# A minibinder against the loops of a BspA family protein

The target is a bacterial leucine-rich repeat surface protein of the BspA family, possibly a single domain of it: MADNNRGVKMRDNKYVPETKEELKALVNDDAINLGDIDTSKITDMSKLFNATNRVDFSGIETWDVSHVKDMSYMFSDSSPFNHPIDSWDVSMVENMAGMFEDSAFNQPLEKWNVKNAENC

The starting design is a minibinder of 91 residues: NRKREEEEAKTPEGRERQRERRKRRREKAIKLIRGQLEQKKETVRKEAKKEGRKATREELLAGLLALTPLLRFAFGTSISVEELILEVLAQ

Folding the sequences together gives this model.
């Protein structure tokens, strides 16, 4: 299983993508549960799920996004996505432009610290 | 959708459909933004109640303003977030 995704490294039974391109390949594989991905090395998640056909987002709430700077258009045009992500530490995110544009997302975000998103 | 939008812009009927889609997208975004503001307002009120006091207008306003970057940029619309904050604060 792990070797079929462009040789992405594994640690503690999780994929450890080092680039946005490696992460994108994993999320586009519907056989991979998002909770099996260690996102701690990723700083750019822009457009990651833009116009996605994925319907199962279980495990995404466990992602470490504390180093992410760019979430622009991450869920744009992603009508299947409505999974809770209020647990994410987005305090380092600088760009949230269009993150939920044309989506059906409707989960609470009021506890997010968005102090650094002012520079979109 | 880009090719579809280019073809639609060629006729008056197509341009009207584009205006209606933009209007619906804006209305949907406003509803989601207002929902986030209402949730924040309730969170600020609950925190004050735990301290045995009523949330002040200044506490509510500060809480709602803290969401401004999210609300202004994330939902893909050009709206006055400040006006929505004032509407929610007045309730």
């Amino acid at each position: 299983m792990a070797d079929n995704n462009r040789g992405v490294k594994m640690r503690d039974n999780k994929y450890v993508p080092e680039t946005k391109e490696e992460l994108k390949a994993l999320v586009n594989d519907d056989a991979i549960n998002l909770g099996d991905i260690d996102t701690s090395k990723i700083t750019d998640m822009s457009k990651l799920f833009n116009a996605t056909n994925r319907v199962d987002f279980s495990g995404i709430e466990t992602w470490d996004v504390s180093h992410v700077k760019d979430m622009s258009y991450m869920f744009s045009d992603s009508s299947p996505f409505n999974h809770p992500i209020d647990s994410w530490d987005v305090s380092m995110v600088e760009n949230m432009a269009g993150m939920f544009e044309d989506s059906a997302f409707n989960q609470p975000l009021e506890k997010w610290n968005v102090k650094n998103a002012e520079n979109c | 959708n880009r090719k579809r939008e280019e073809e639609e812009a060629k006729t008056p009927e197509g341009r009207e459909r584009q205006r209606e889609r933009r209007k619906r997208r804006r209305e949907k975004a406003i509803k989601l933004i207002r929902g986030q503001l209402e949730q924040k307002k309730e969170t600020v009120r609950k925190e004050a109640k735990k301290e045995g006091r009523k949330a002040t207008r200044e506490e509510l306003l500060a809480g709602l303003l803290a969401l401004t970057p999210l609300l202004r940029f994330a939902f893909g619309t050009s709206i006055s977030v400040e006006e929505l904050i004032l509407e929610v604060l007045a309730q």

The site is a run of target loops, roughly from G98 to C120. It offers acidic side chains (D102, E110), hydrophobic ones (F100, L109, W112, V114) and backbone groups free to form hydrogen bonds. Binder helix 2, from R25 to T43, follows the target from D102 to E110. Binder helix 3 meets the stretch around target W112 and V114, and the loop after it lies against target F100.

Every structure and outcome described here is a computational prediction, and none has been checked in the laboratory. Each mutant is compared with the parent sequence, meaning the best design up to that point.

## Helix 3 and the middle of helix 2

The double mutant F73Y/A74M is expected to be a far weaker binder than the starting design. In the parent sequence, the backbone of binder F73 hydrogen-bonds to that of target G98, and binder A74 pairs likewise with target M99 and F100. F73 also rests against target C120. The mutant has no reliably predicted binding position. Backbone pairing needs a close approach, which added bulk could obstruct, but the effects of the two mutations cannot be separated.

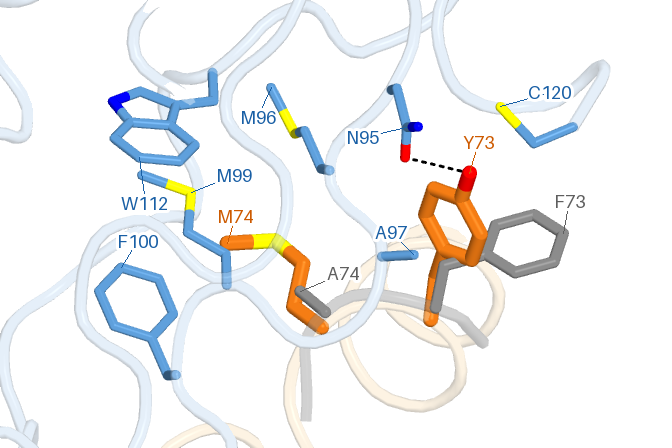
F73Y/A74M, with old side chains in gray, new ones in orange, and target residues, including M99, F100, W112 and C120, in blue. The close-ups each come from a single predicted structure, whose polar contacts are dashed; the discussion ignores those that don't recur across predictions.

L67V is predicted to be severely damaging. Binder L67, in helix 3, lies against target E110, and with valine the placement of the whole binder becomes uncertain. Valine is shorter and branches next to the backbone, so it may lack the reach or suit the helix less well.

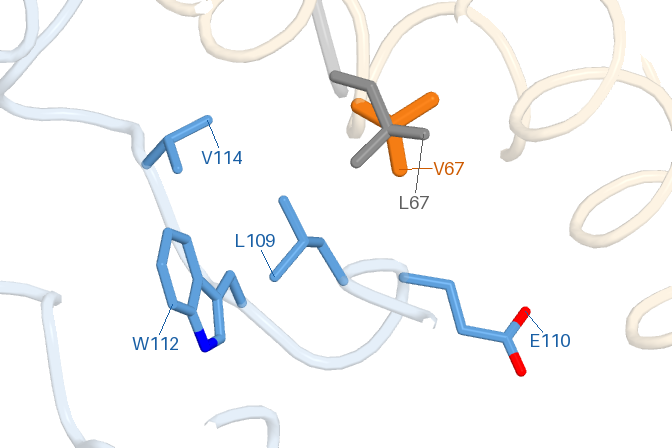
L67V beside target L109, E110, W112 and V114.

In helix 2, L32F is expected to reduce affinity. The leucine touches target N106, and the phenylalanine extends to F105 and L109 as well. Binder Q36 gains contact with target P108 and binder A74 a backbone bond to target E101, while binder K28 loses its hydrogen bond to the target S103 backbone. These changes do not readily explain the result, and they show that a wider footprint need not be a better one.

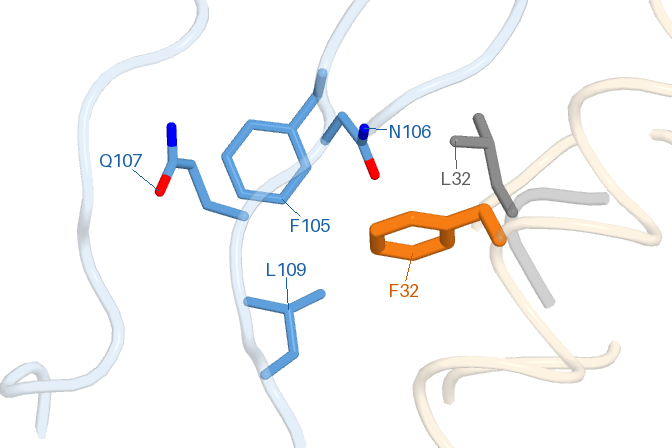
L32F with target F105, N106, Q107 and L109.

Q36R/L67F is expected to reduce affinity sharply. Binder Q36 normally leans on target L109 and hydrogen-bonds to the backbone of Q107 and L109, while binder L67 meets target E110. No dependable complex emerges for the mutant. A glutamine amide both donates and accepts hydrogen bonds, whereas the arginine side chain only donates. That could matter here, as could the ring at position 67.

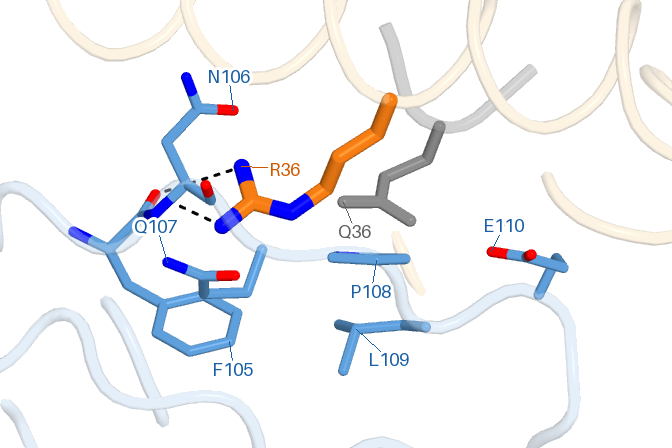
Q36R and the target loop from F105 to E110.

Shortening a helix 3 leucine with L70V is predicted to be highly damaging. Binder L70 sits among target L109, W112 and V114, and valine keeps the latter two but falls short of L109. Binder Q39 also loses contact with target E110, K40 its bond to the E110 backbone, and P69 its contact with target A117, although A74 now presses on target F100. Leucine's length probably helps seat both helices.

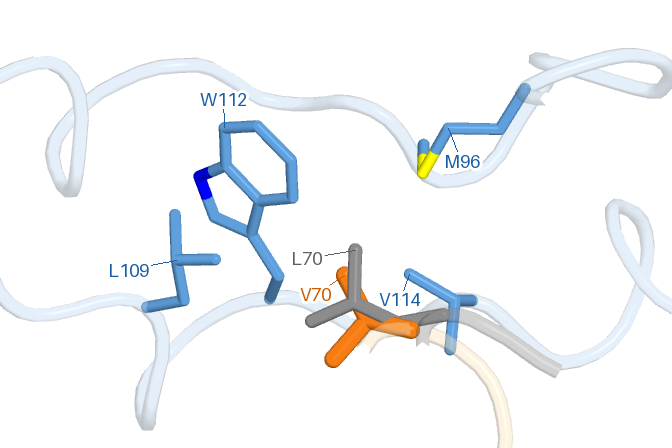
L70V among target M96, L109, W112 and V114.

## Around target E110, V114 and F100

With K40Y/A66E, the design is expected to be a much weaker binder. Tyrosine still lies against target E110 but lacks the hydrogen bond that binder K40 makes to its backbone. Binder A66 only grazes target V114, and glutamate finds no lasting partner. Binder Q39 and L67 come away from E110 and K28 loses its bond to target S103, while A74 adds contacts with target F100 and E101. Removing a positive charge and adding a negative one plausibly suits this acidic site poorly.

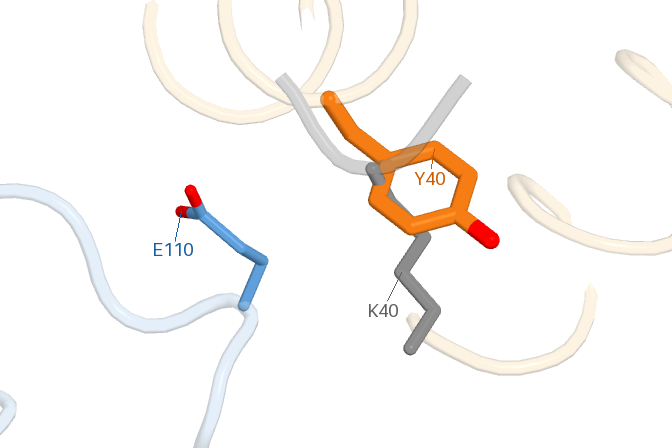
K40Y next to target E110.

F75L, in the loop after helix 3, is expected to reduce affinity greatly. Binder F75 rests on target F100, and the leucine mutant cannot be placed on the target with any certainty. Hydrophobic character alone seems insufficient, which suggests that a broad aromatic face matters here.

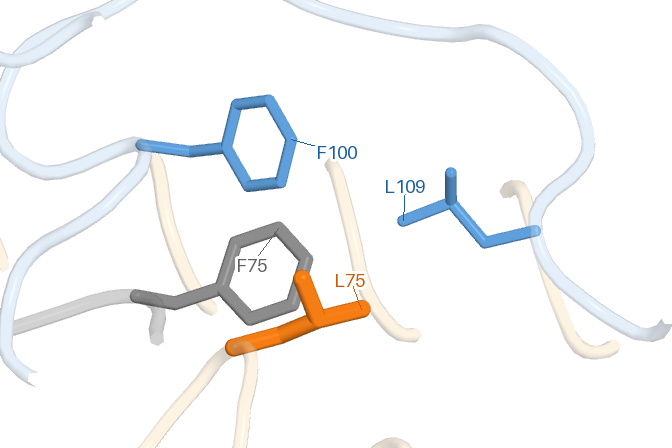
F75L with target F100 and L109.

A66K is predicted to be tolerated, with essentially no change in affinity. Lysine, like alanine, merely brushes target V114, so this position appears to lie at the rim of the interface. The mutation is not carried forward.

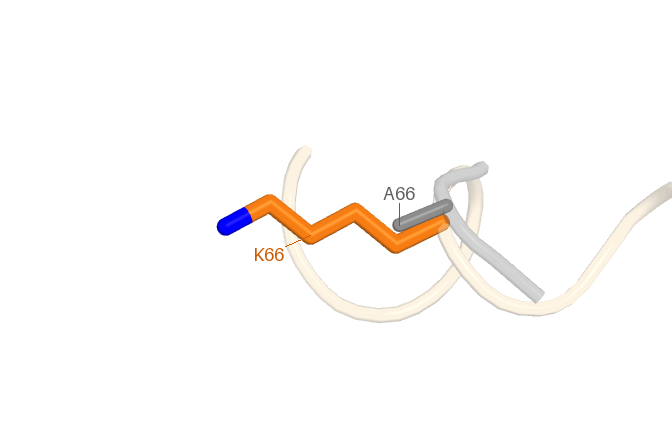
A66K, with no target residue near enough to be drawn.

The pair R25K/P69M is predicted to be very damaging. Lysine preserves the arginine's contact and salt bridge with target D102. Binder P69, however, fits against target V114 and A117, whereas methionine only skims C120. Binder Q39 loses its contact with target E110, T43 its hydrogen bond to E110, and K28 its bond to target S103, though A74 gains contact with target F100. The proline replacement is the likelier cause, but it is not tested alone.

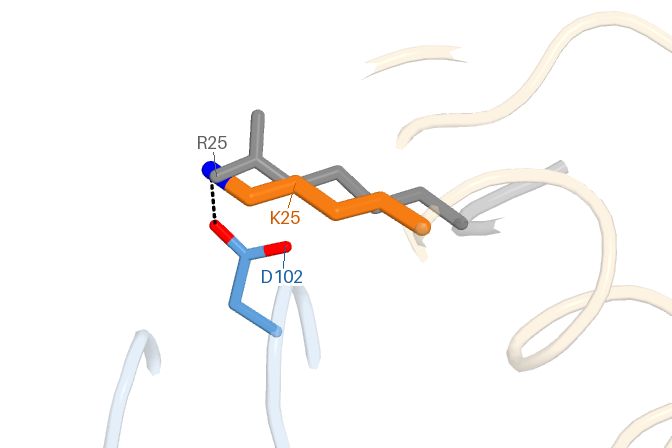
R25K beside target D102.

The K40S mutant is expected to be a weaker binder. Binder K40 runs alongside target E110 and hydrogen-bonds to its backbone, and serine hardly reaches that residue. Since serine and tyrosine both forfeit the bond, a long, flexible donor appears to fit best.

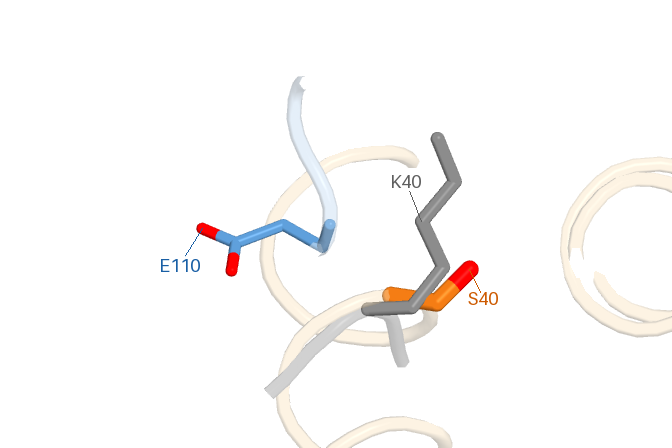
K40S next to target E110.

A74Q is expected to reduce affinity drastically. Alanine lets the binder backbone pair with target M99 and F100, but with glutamine no trustworthy bound arrangement is found. Enlarging this residue is therefore enough by itself to upset the modelled complex, probably because there is little room where the backbones meet.

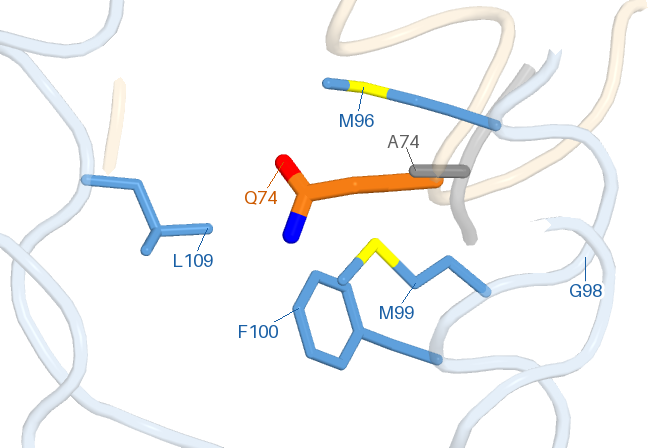
A74Q laid onto the parent's pose, with target M96, G98, M99, F100 and L109.

## Along the target loop from F100 to E110

R25W is expected to enhance affinity. The binder gives up its salt bridge to target D102, and the tryptophan instead spreads over F100, E101 and D102. Binder A74 also settles against F100. Covering this loop with a large, flat ring seems to be worth more than an ion pair, which must compete with water. This mutant becomes the parent sequence.

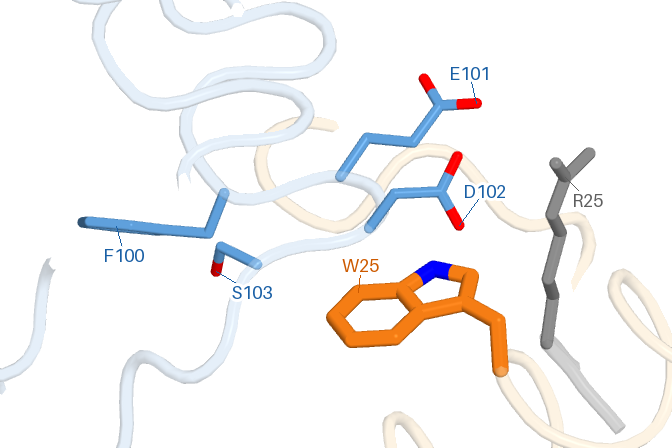
R25W with target F100, E101, D102 and S103.

Adding Q39Y/F75W is predicted to be strongly advantageous. Both positions keep their partners: binder Y39 lies on target P108 and E110, and binder W75 on target F100. Binder W25 now reaches target S103, while K28 loses its hydrogen bond there. The larger aromatic side chains may cover the same surfaces more fully, although neither mutation can be credited separately. The parent sequence now carries R25W/Q39Y/F75W.

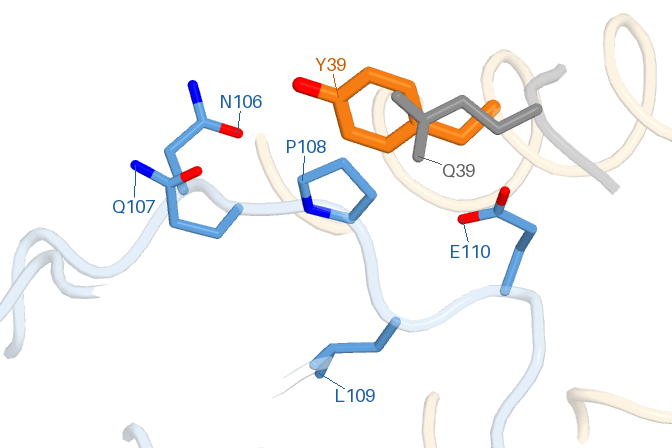
Q39Y and the target loop from N106 to E110.

Against this new parent, Q36H/W75F is expected to be a far weaker binder. The mutations alter the glutamine that bonds to the backbone of target Q107 and L109 and shrink the ring on target F100, leaving no well-defined complex. Because earlier designs dock with F75, suspicion falls on histidine, which may be too short and rigid to reproduce the glutamine's bonds.

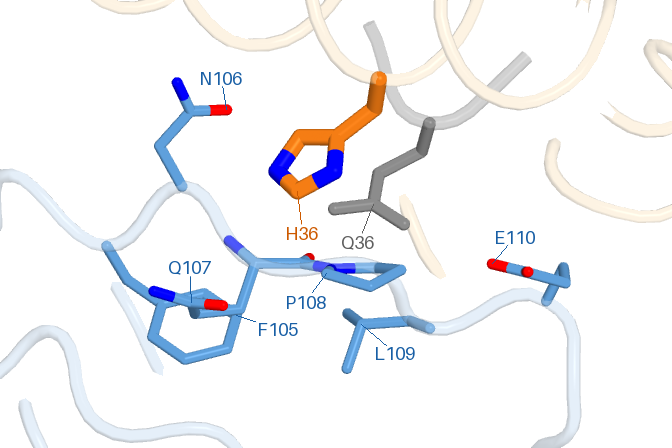
Q36H with target residues F105 through E110.

A74M/W75F is predicted to be heavily damaging. The binder shifts on the target: M74 touches target F100 and L109 but lacks alanine's backbone pairing with M99 and F100, and F75 has no stable contact. Binder Q36 and Y39 find new contacts along target N106 to P108, while W25 leaves target D102 and S103, and binder N1 loses a hydrogen bond that the parent makes to target D77. Methionine may wedge the backbones apart, consistent with A74Q, though losing the tryptophan could contribute.

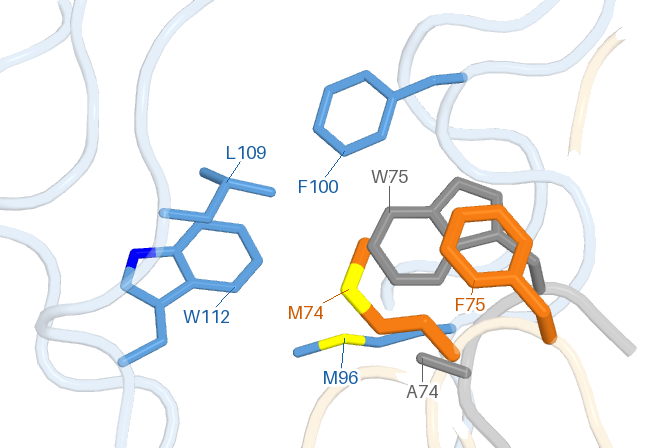
A74M/W75F, with the old binder laid onto the new pose, near target M96, F100, L109 and W112.

W25Y/L32I is expected to leave affinity about unchanged. Tyrosine keeps the tryptophan's contacts with target E101 and D102, drops S103, and hydrogen-bonds to the D102 backbone. Isoleucine meets target N106 as leucine does, and binder A74 gains a backbone bond to E101. Similar side chains appear able to do similar jobs here, and the parent sequence is retained.

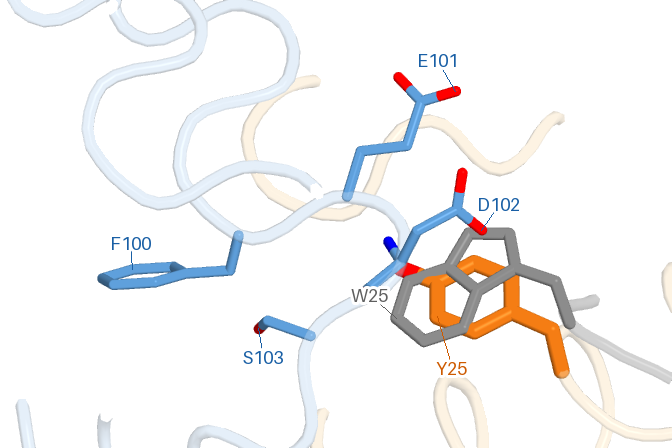
W25Y beside target F100, E101, D102 and S103.

A large drop in affinity is predicted for W25K/Q36F. The mutant lacks both the ring that covers target E101 to S103 and the amide that bonds to target Q107 and L109, and its binding position is unresolved. Phenylalanine's side chain cannot make those hydrogen bonds, which may explain the loss, but position 25 could share responsibility.

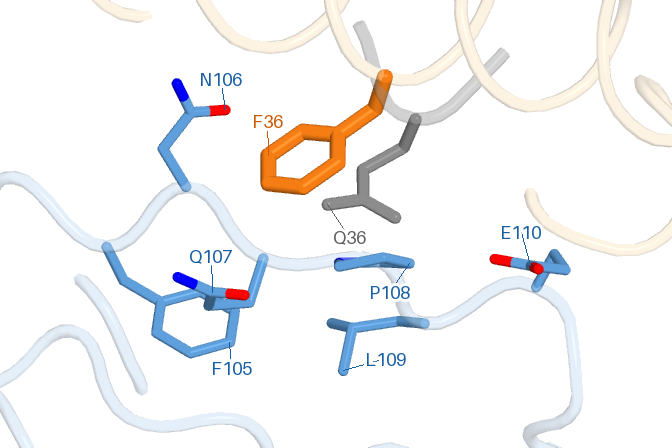
Q36F and the target loop from F105 to E110.

## The whole interface

The best design overall is R25W/Q39Y/F75W, which is expected to be a far stronger binder than the start and has a confidently predicted interface.

Its sequence is: NRKREEEEAKTPEGRERQRERRKRWREKAIKLIRGQLEYKKETVRKEAKKEGRKATREELLAGLLALTPLLRFAWGTSISVEELILEVLAQ

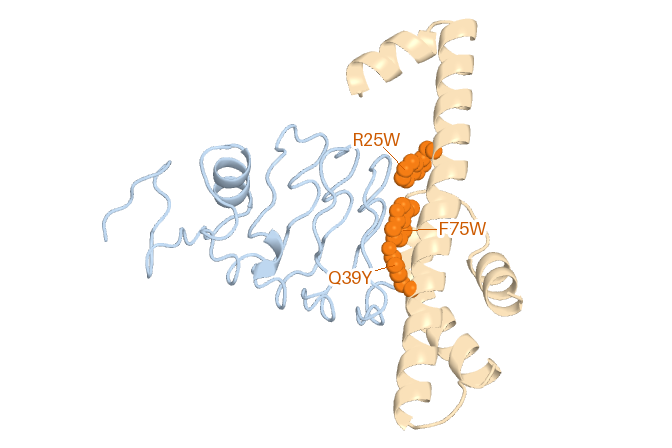
The final complex, with the target in pale blue, the binder in pale orange, and the side chains changed by R25W/Q39Y/F75W as orange spheres.

The predictions favor a binder that hydrogen-bonds to the backbone of the target's loops. Binder F73 and a small A74 pair with target G98 to F100, Q36 engages target Q107 and L109, and K40 reaches target E110, supported by T43. Every mutant lacking Q36 fares much worse, although each carries a second mutation. In helix 3, the models prefer leucine at 67 against target E110, leucine at 70 against target L109, W112 and V114, and probably proline at 69.

Around these anchors, the predictions favor aromatic side chains: tryptophan or tyrosine at binder position 25 over target E101 and D102, and, taken together, Y39 on target P108 and E110 and W75 on target F100. They argue against enlarging binder A74, shortening L67, L70 or K40, removing the ring at 75, or placing phenylalanine at 32.